Student: The target is a bacterial ligand-binding SRPBCC domain-containing protein: MAQITAQITIDAPIQTCFDLARDAAFHVESARQTSERIVAGRKSGLFELGDEVTFEAKHLGVRQRLSARIIEMNAPRGFTDQMTRGVFQSMRHEHRFETTENGQTQMSDIITWRSPLGILGVCADKIIVERHLLHFLWNRAQKIKARAEDSTKNQGLC

The starting nanobody, numbered sequentially, is: QVQLVESGGGLVQAGDSLRLSCAASGRTDSTYFMGWFRQALGKEREFVAVIIWEPVIKYYTDSVKGRFTISRDNAKNTVYLQMNSLKPEDTAVYYCARADKDGLFYIFFWGAFDYWGQGTQVTVSS

Computed backbone of the complex, before any changes:
Amino acid sequence: MAQITAQITIDAPIQTCFDLARDAAFHVESARQTSERIVAGRKSGLFELGDEVTFEAKHLGVRQRLSARIIEMNAPRGFTDQMTRGVFQSMRHEHRFETTENGQTQMSDIITWRSPLGILGVCADKIIVERHLLHFLWNRAQKIKARAEDSTKNQGLC
Amino acid sequence: QVQLVESGGGLVQAGDSLRLSCAASGRTDSTYFMGWFRQALGKEREFVAVIIWEPVIKYYTDSVKGRFTISRDNAKNTVYLQMNSLKPEDTAVYYCARADKDGLFYIFFWGAFDYWGQGTQVTVSS
Repeated sequence: MAQITAQITIDAPIQTCFDLARDAAFHVESARQTSERIVAGRKSGLFELGDEVTFEAKHLGVRQRLSARIIEMNAPRGFTDQMTRGVFQSMRHEHRFETTENGQTQMSDIITWRSPLGILGVCADKIIVERHLLHFLWNRAQKIKARAEDSTKNQGLC
Repeated sequence: QVQLVESGGGLVQAGDSLRLSCAASGRTDSTYFMGWFRQALGKEREFVAVIIWEPVIKYYTDSVKGRFTISRDNAKNTVYLQMNSLKPEDTAVYYCARADKDGLFYIFFWGAFDYWGQGTQVTVSS
């Protein structure tokens, strides 16, 4: 069982950050470098509890499909998705949001996974997988922060 | 130009704690990451821990998980390594290192890091 955690402070309301993190179209837009697209489930709008979605993207040099379901949601404080189909034995992604004393949002992401078993598990390089997931979390945090802060700034200019 | 200065090394007994510090100077307005590496006598330099500045992502080599904690102080541009429950196997020269965001895909390899400190000796006796 392996885990990576990311934490970032965003100068935007908690509801804005929470909704961006579960926005189907934004997720695809923010993951452009992996050529990610939704091939089943919700393609636009906000993911809700019980929604299942299938993504197809390039991971570790190979085009792969991954299906995940929203198994927990406590809006606007967080939601959790869990892989239902993919190359890992298991994968769970917790999304948490908390308002800071300064009125900003602290967003936390926790990915917990188990590597594939058998021949796939033997061929999977732990460092390569961890590096890829670390980059995924880094990119996700940067994209959500940029969009959320930009949206808040534009609203303030009105 | 970036300069890194480590401090906090020393001689301690097994089970003791030490806190290493790495103060960075120079340009700090871009996303970057800092890490700790160590080199025991007669061995290759090995990865210990890394922290990405924003978002905060922390990662540790397996042999130190649960015992070592990497942290930062943005106001002081300083990275810390809190080393608890020290073992004789932790004896090494500890190096602080920094890379800009362009090295993110190589984060566990010493070759990804552009700036290095002088090193600080940590010795753990039985």

Tutor: Every structure here is computed rather than measured, as is every verdict on whether a change strengthens, weakens or preserves binding.

Student: Does F to G at position 105 reduce the binder's affinity for the target?

Tutor: No, it raises predicted affinity greatly, and this candidate becomes the parent sequence. In CDR3, F105 lies against the target's R131 and H135, with a backbone hydrogen bond to R131. Glycine only grazes H135, and the binder's F108 leaves the target's E130. Lost contacts cannot explain a gain; perhaps glycine lets the loop settle with less strain.

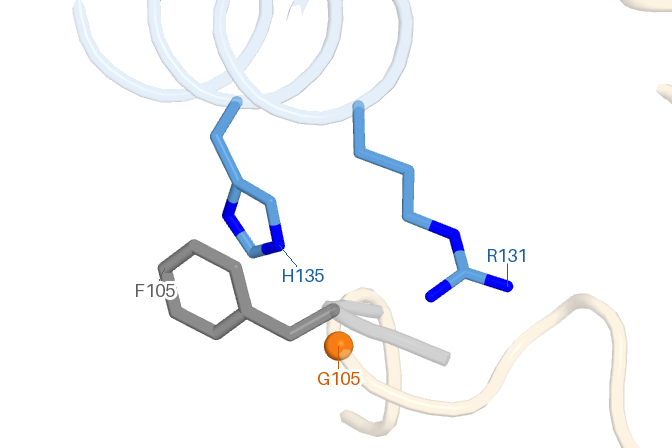
F to G at position 105 beside R131 and H135, with the old side chain gray, the new one orange and target residues blue. Only one of the repeated predictions is pictured each time, with dashes for its possible hydrogen bonds; the text follows the consensus of the predictions, so the two can differ.

Student: Does the binder bind better with I to T at position 57?

Tutor: No, it is predicted to bind far worse. I57, in CDR2, nestles among the target's I4, A6, L134, L137 and W138, whereas the threonine candidate has no reliable pose. A smaller, polar side chain probably suits that greasy patch poorly.

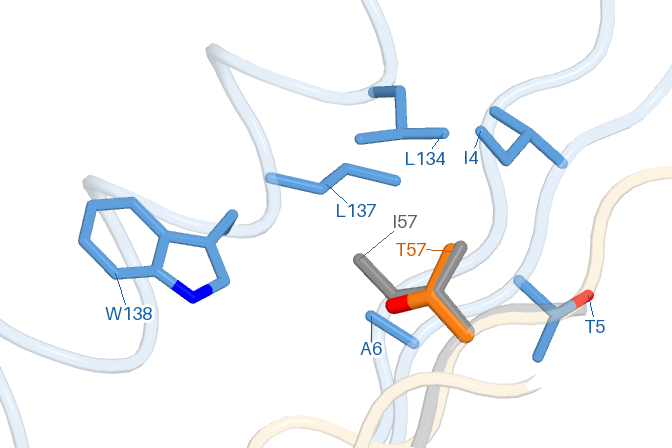
I to T at position 57, overlaid on the parent's pose, near target A6, L134, L137 and W138.

Student: Can you check whether F to Y at position 113 gives the target a stronger partner?

Tutor: Yes, a stronger one by prediction, so the parent sequence takes it on. Neither ring keeps steady contact with the target, but the binder's E54 gains a backbone hydrogen bond with the target's W138. The effect of this CDR3 substitution is presumably indirect.

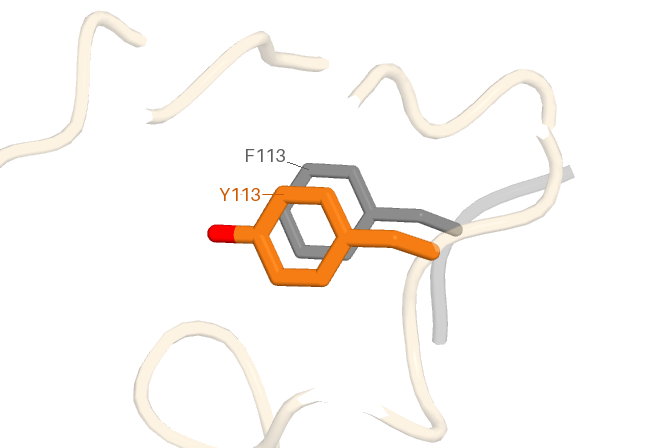
F to Y at position 113, with no target residue close enough to draw.

Student: Which direction does affinity move with D to P at position 102?

Tutor: Downward, in the prediction. D102 has no lasting target contact, and proline merely brushes the target's W138. Elsewhere, the binder's I57 loses the target's L137, and its K65 loses a salt bridge to E130. Proline restricts the backbone and may, in this sequence, shift how the binder sits.

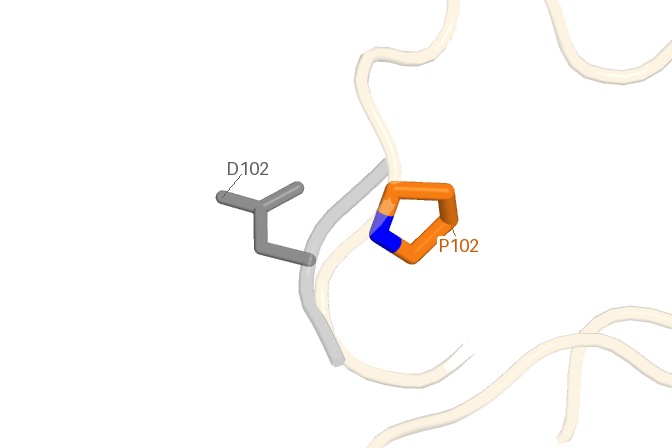
D to P at position 102, with no target residue within drawing range.

Student: True or false: F to L at position 108 would outperform the parent sequence.

Tutor: False, the two are expected to tie, so the parent stays. F108 rests on the target's I127, while leucine finds no steady partner. That contact seems to matter little in this parent.

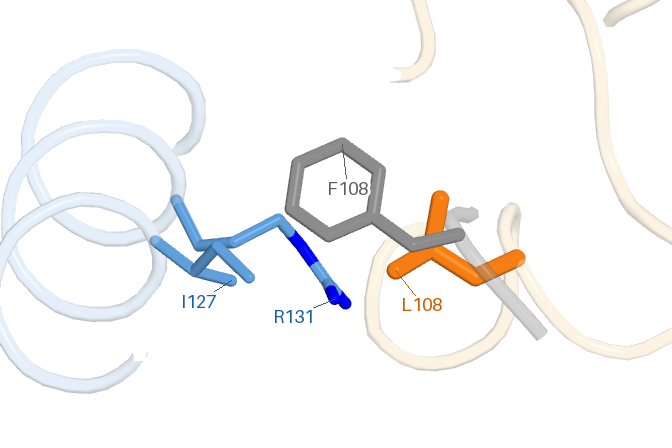
F to L at position 108 near target I127 and R131.

Student: Does I to F at position 52 reduce affinity?

Tutor: Yes, predicted affinity falls sharply. Both side chains touch the target's L134, but the neighbors suffer. The binder's E54 loses its hydrogen bond with W138 and its packing against K145, and P55 comes away from the target's A6. The larger ring may push CDR2 out of place.

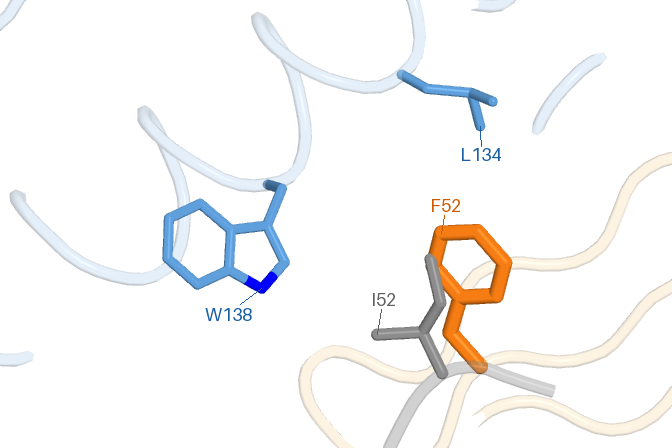
I to F at position 52 beside target L134 and W138.

Student: Is binding better with L to P at position 104?

Tutor: No, it is modelled as about the same, and leucine stays. Proline keeps leucine's contacts with the target's H135 and W138 and adds L134, while the binder's E54 loses its hydrogen bond with W138. Gain and loss may cancel.

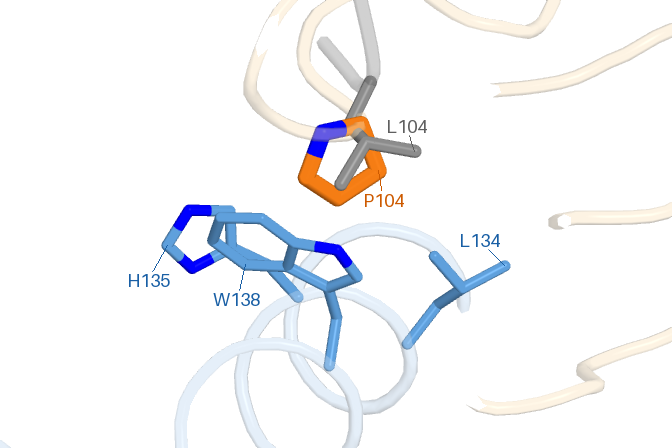
L to P at position 104 against target L134, H135 and W138.

Student: Does F to L at position 109 make a stronger partner?

Tutor: No, an equivalent one by prediction, so it is not kept. Neither side chain at this CDR3 position engages the target consistently, which fits the lack of effect.

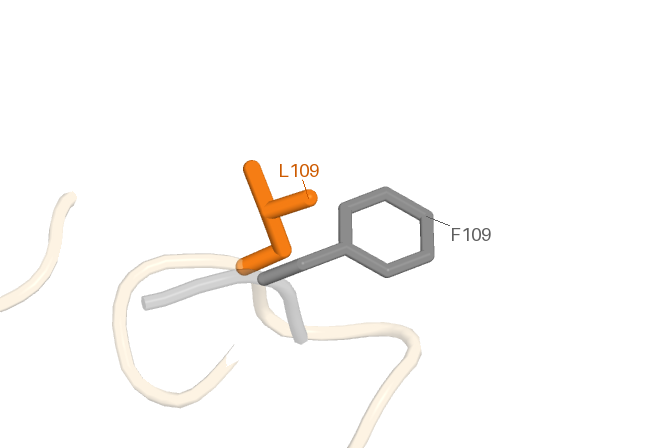
F to L at position 109, with no target residue near enough to show.

Student: Which way does affinity move with P to F at position 55, V to A at 56, G to P at 105 and F to W at 108?

Tutor: Steeply downward in the prediction, with no dependable pose. In the parent, P55 fits among the target's A6, I8, W138 and A141. The binder's V56 and G105 make backbone hydrogen bonds with Q7 and R131 respectively, and F108 touches I127. Crowding at 55 or stiffening at 105 could be responsible, but the substitutions cannot be separated.

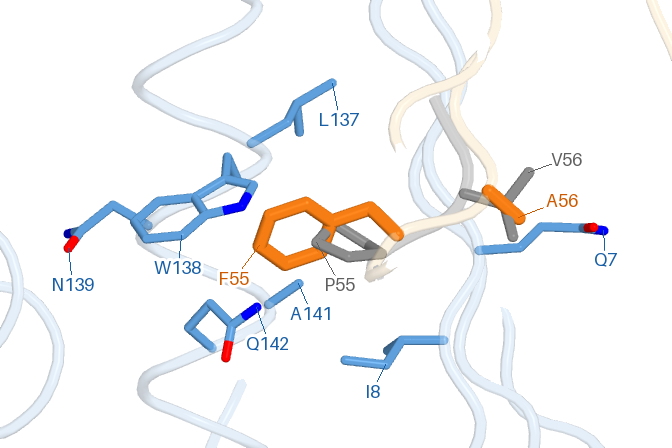
P to F at position 55 and V to A at 56, overlaid on the parent's pose, near target Q7, I8, W138 and A141.

Student: True or false: Y to V at position 32, I to F at 52, K to I at 58 and F to L at 109 together beat the parent sequence.

Tutor: False, they are predicted to underperform. Position 52 trades the target's L134 for W138, which V32 now skims. Position 58 still just grazes the target's T5, and 109 remains unengaged. The binder's P55 gains Q142, but E54 loses its bond with W138 and K65 its salt bridge to E130. F52 is a suspect, since it does harm alone.

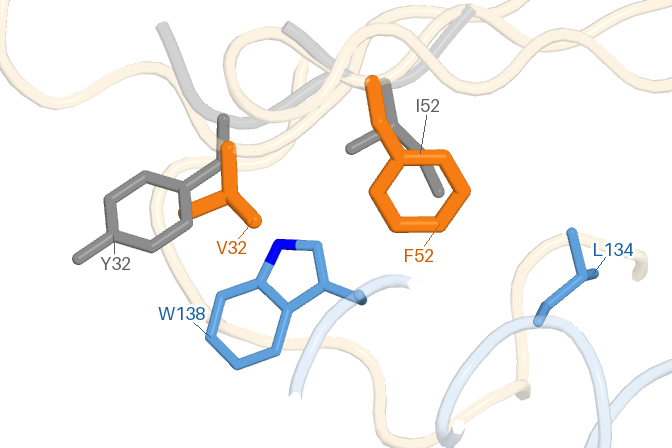
I to F at position 52 and Y to V at 32, with target L134 and W138.

Student: Does V to H at position 56 lower affinity?

Tutor: Yes, computed affinity drops. Histidine keeps the backbone-to-backbone hydrogen bond with Q7 on the target's strand and adds packing against it. However, the binder's E54 loses its bond with W138, and I57 loses L137. The new contact may come at the cost of the loop's fit against the target's helix.

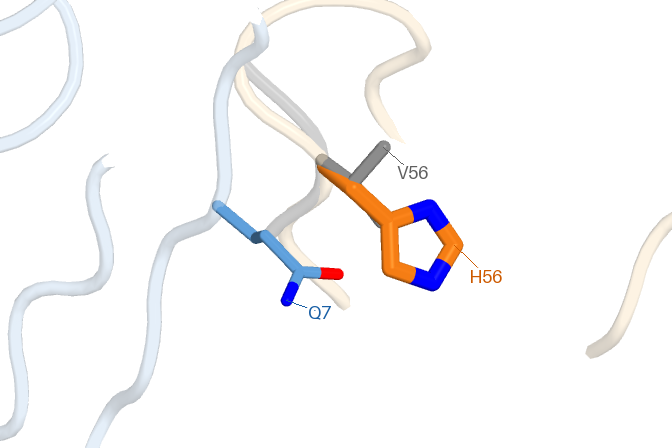
V to H at position 56 beside target Q7.

Student: Is binding better with Y to V at position 32, I to M at 57, A to S at 99 and D to P at 102?

Tutor: Yes, it is predicted to be better, and all four enter the parent sequence. M57 keeps the target's A6, L134, L137 and W138 while giving up I4, and the binder's Y59 gains L134. The other three positions have no steady target contact before or after. Flexible, nonpolar methionine plausibly suits the patch, but no single substitution can take the credit. P102, unfavorable alone, is at least tolerated in this company.

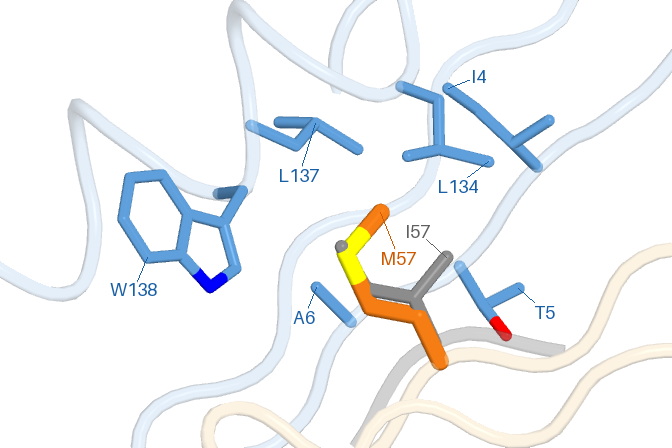
I to M at position 57 among target I4, A6, L134, L137 and W138.

Student: Can you check whether Y to G at position 106 gives a stronger partner?

Tutor: No, the prediction is for an equivalent one, and tyrosine stays. Y106 leans on the target's R131, which glycine hardly reaches. The binder's G105 also loses the backbone hydrogen bond it now makes with H135. The contacts do not explain why these losses cost so little.

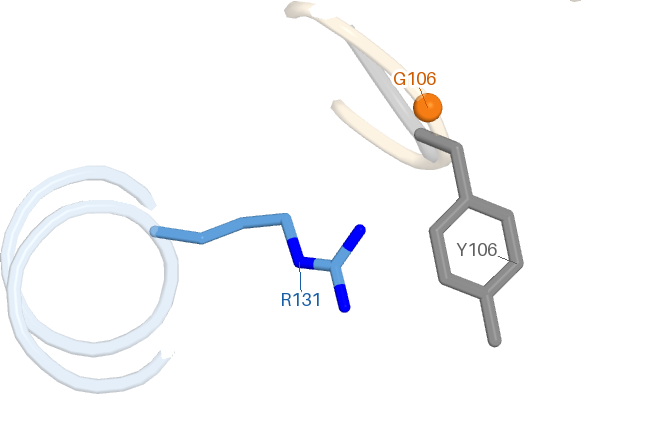
Y to G at position 106 beside target R131.

Student: Where does affinity go with F to Y at position 108?

Tutor: Downward, as modelled. In this parent, F108 covers the target's I127, R131 and L134, while tyrosine keeps only R131. The binder's D62 gains packing against the target's K126, but G105 loses its bond with H135. The added hydroxyl may be unwelcome beside the nonpolar I127 and L134.

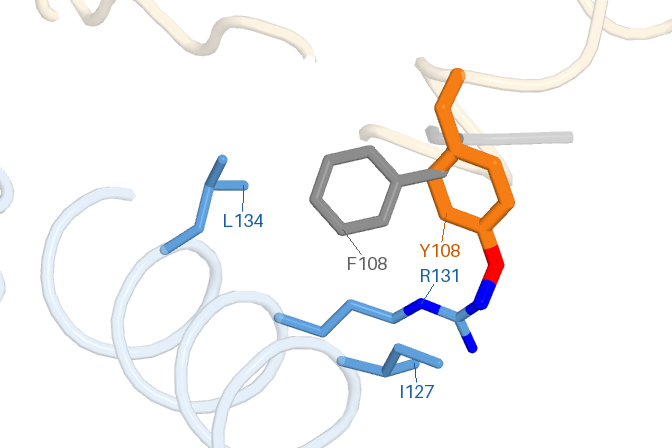
F to Y at position 108 near target I127, R131 and L134.

Student: True or false: E to D at position 54, L to P at 104, G to Y at 105 and F to Y at 108 would outperform the parent sequence.

Tutor: False, they are expected to fall far short. The shorter D54 keeps the hydrogen bonds and the salt bridge to the target's K145, but no longer packs against that lysine. P104 swaps H135 for L134, Y105 packs against H135 in place of hydrogen bonding, and Y108 keeps only R131. The binder's M57 gains I4, while Y59 loses L134. Y108 hurts alone, and restoring a ring at 105 may add to the damage.

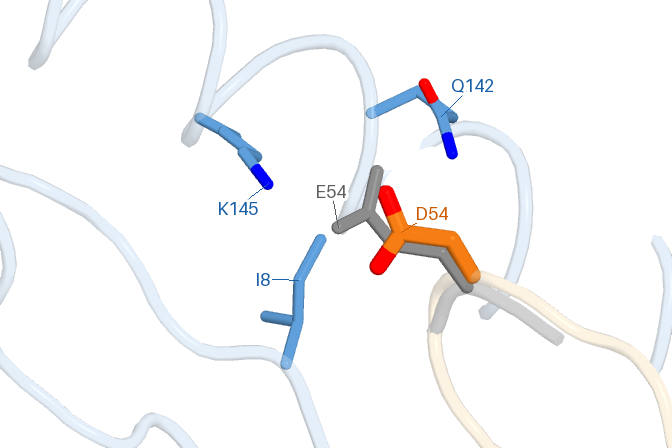
E to D at position 54 with target I8, Q142 and K145.

Student: Is affinity reduced by I to L at position 52, E to G at 54, P to Y at 55 and F to A at 108?

Tutor: Yes, predicted affinity plunges, and no trustworthy pose emerges. Glycine removes the charge that pairs with the target's K145, tyrosine brings bulk to proline's niche, and alanine likely cannot span I127, R131 and L134. Leucine also reshapes the side chain that meets L134. Any of these could contribute.

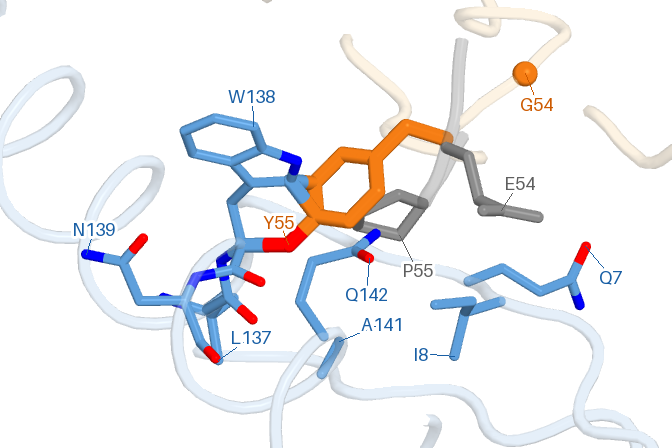
P to Y at position 55 and E to G at 54 near target I8, W138, A141 and Q142.

Student: Does the current parent sequence bind better with L to P at position 104?

Tutor: No, this time it is predicted to bind worse. Proline again adds the target's L134 to H135 and W138, and the binder's M57 gains I4, but G105 loses its hydrogen bond with H135. Proline may constrain the neighboring backbone at a cost that depends on the surrounding sequence.

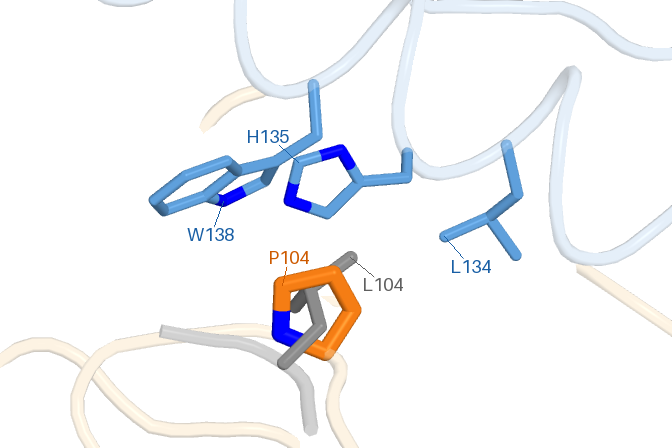
L to P at position 104 beside target L134, H135 and W138.

Student: Do P to E at position 55, Y to H at 59, L to V at 104 and Y to L at 106 make a stronger partner?

Tutor: No, a far weaker one by prediction, with no credible pose. Glutamate puts a charge in proline's largely nonpolar niche. Histidine may miss Y59's hydrogen bond to the target's E130 and its packing on L134. The smaller residues at 104 and 106 may cover less of H135, W138 and R131. Their individual effects are unresolved.

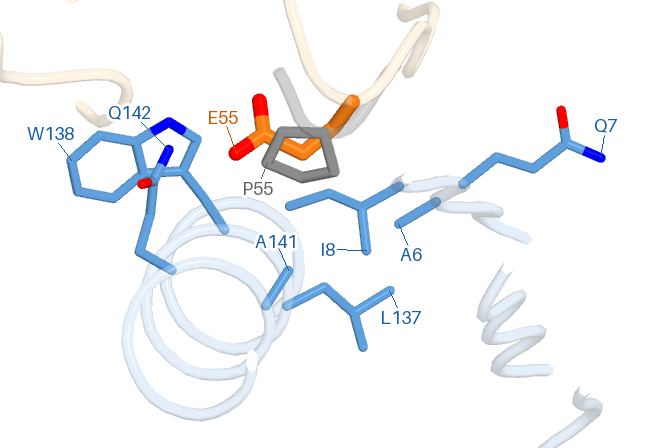
P to E at position 55, overlaid on the parent's pose, among target A6, I8, W138 and A141.

Student: Which design comes out best overall?

Tutor: The one carrying V32, M57, S99, P102, G105 and Y113. It is predicted to bind far better than the start, with a confidently modelled interface: QVQLVESGGGLVQAGDSLRLSCAASGRTDSTVFMGWFRQALGKEREFVAVIIWEPVMKYYTDSVKGRFTISRDNAKNTVYLQMNSLKPEDTAVYYCARSDKPGLGYIFFWGAYDYWGQGTQVTVSS

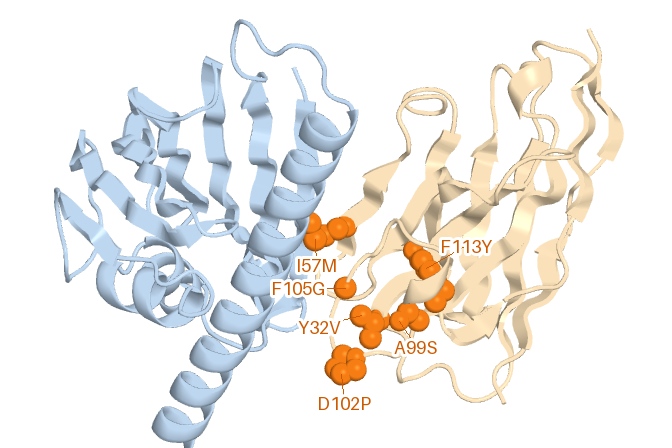
The whole final complex, with the target pale blue, the binder pale orange and side chains that differ from the start as orange spheres.

Student: What does this target want from a binder?

Tutor: The predictions favor a close fit of CDR2 across the target's strand and helix. That means isoleucine at 52 against L134, and a sizeable nonpolar side chain at 57, methionine or isoleucine, against A6, L134, L137 and W138. The best model also has glutamate at 54 pairing with K145, compact proline at 55, valine at 56 bonding through its backbone to Q7, tyrosine at 59 reaching E130, and aspartate at 62 pairing with K126.

In CDR3, they favor leucine at 104 over H135 and W138, glycine at 105, phenylalanine at 108 across I127, R131 and L134, and tyrosine at 113 away from the interface. Positions 106 and 109 appear more forgiving.

They argue against threonine at 57, phenylalanine at 52 or 105, histidine at 56, tyrosine at 108 and, in the final sequence, proline at 104. Every candidate that replaces P55 fares badly, though always alongside other substitutions. An extra contact seems of little use when it unsettles those around it.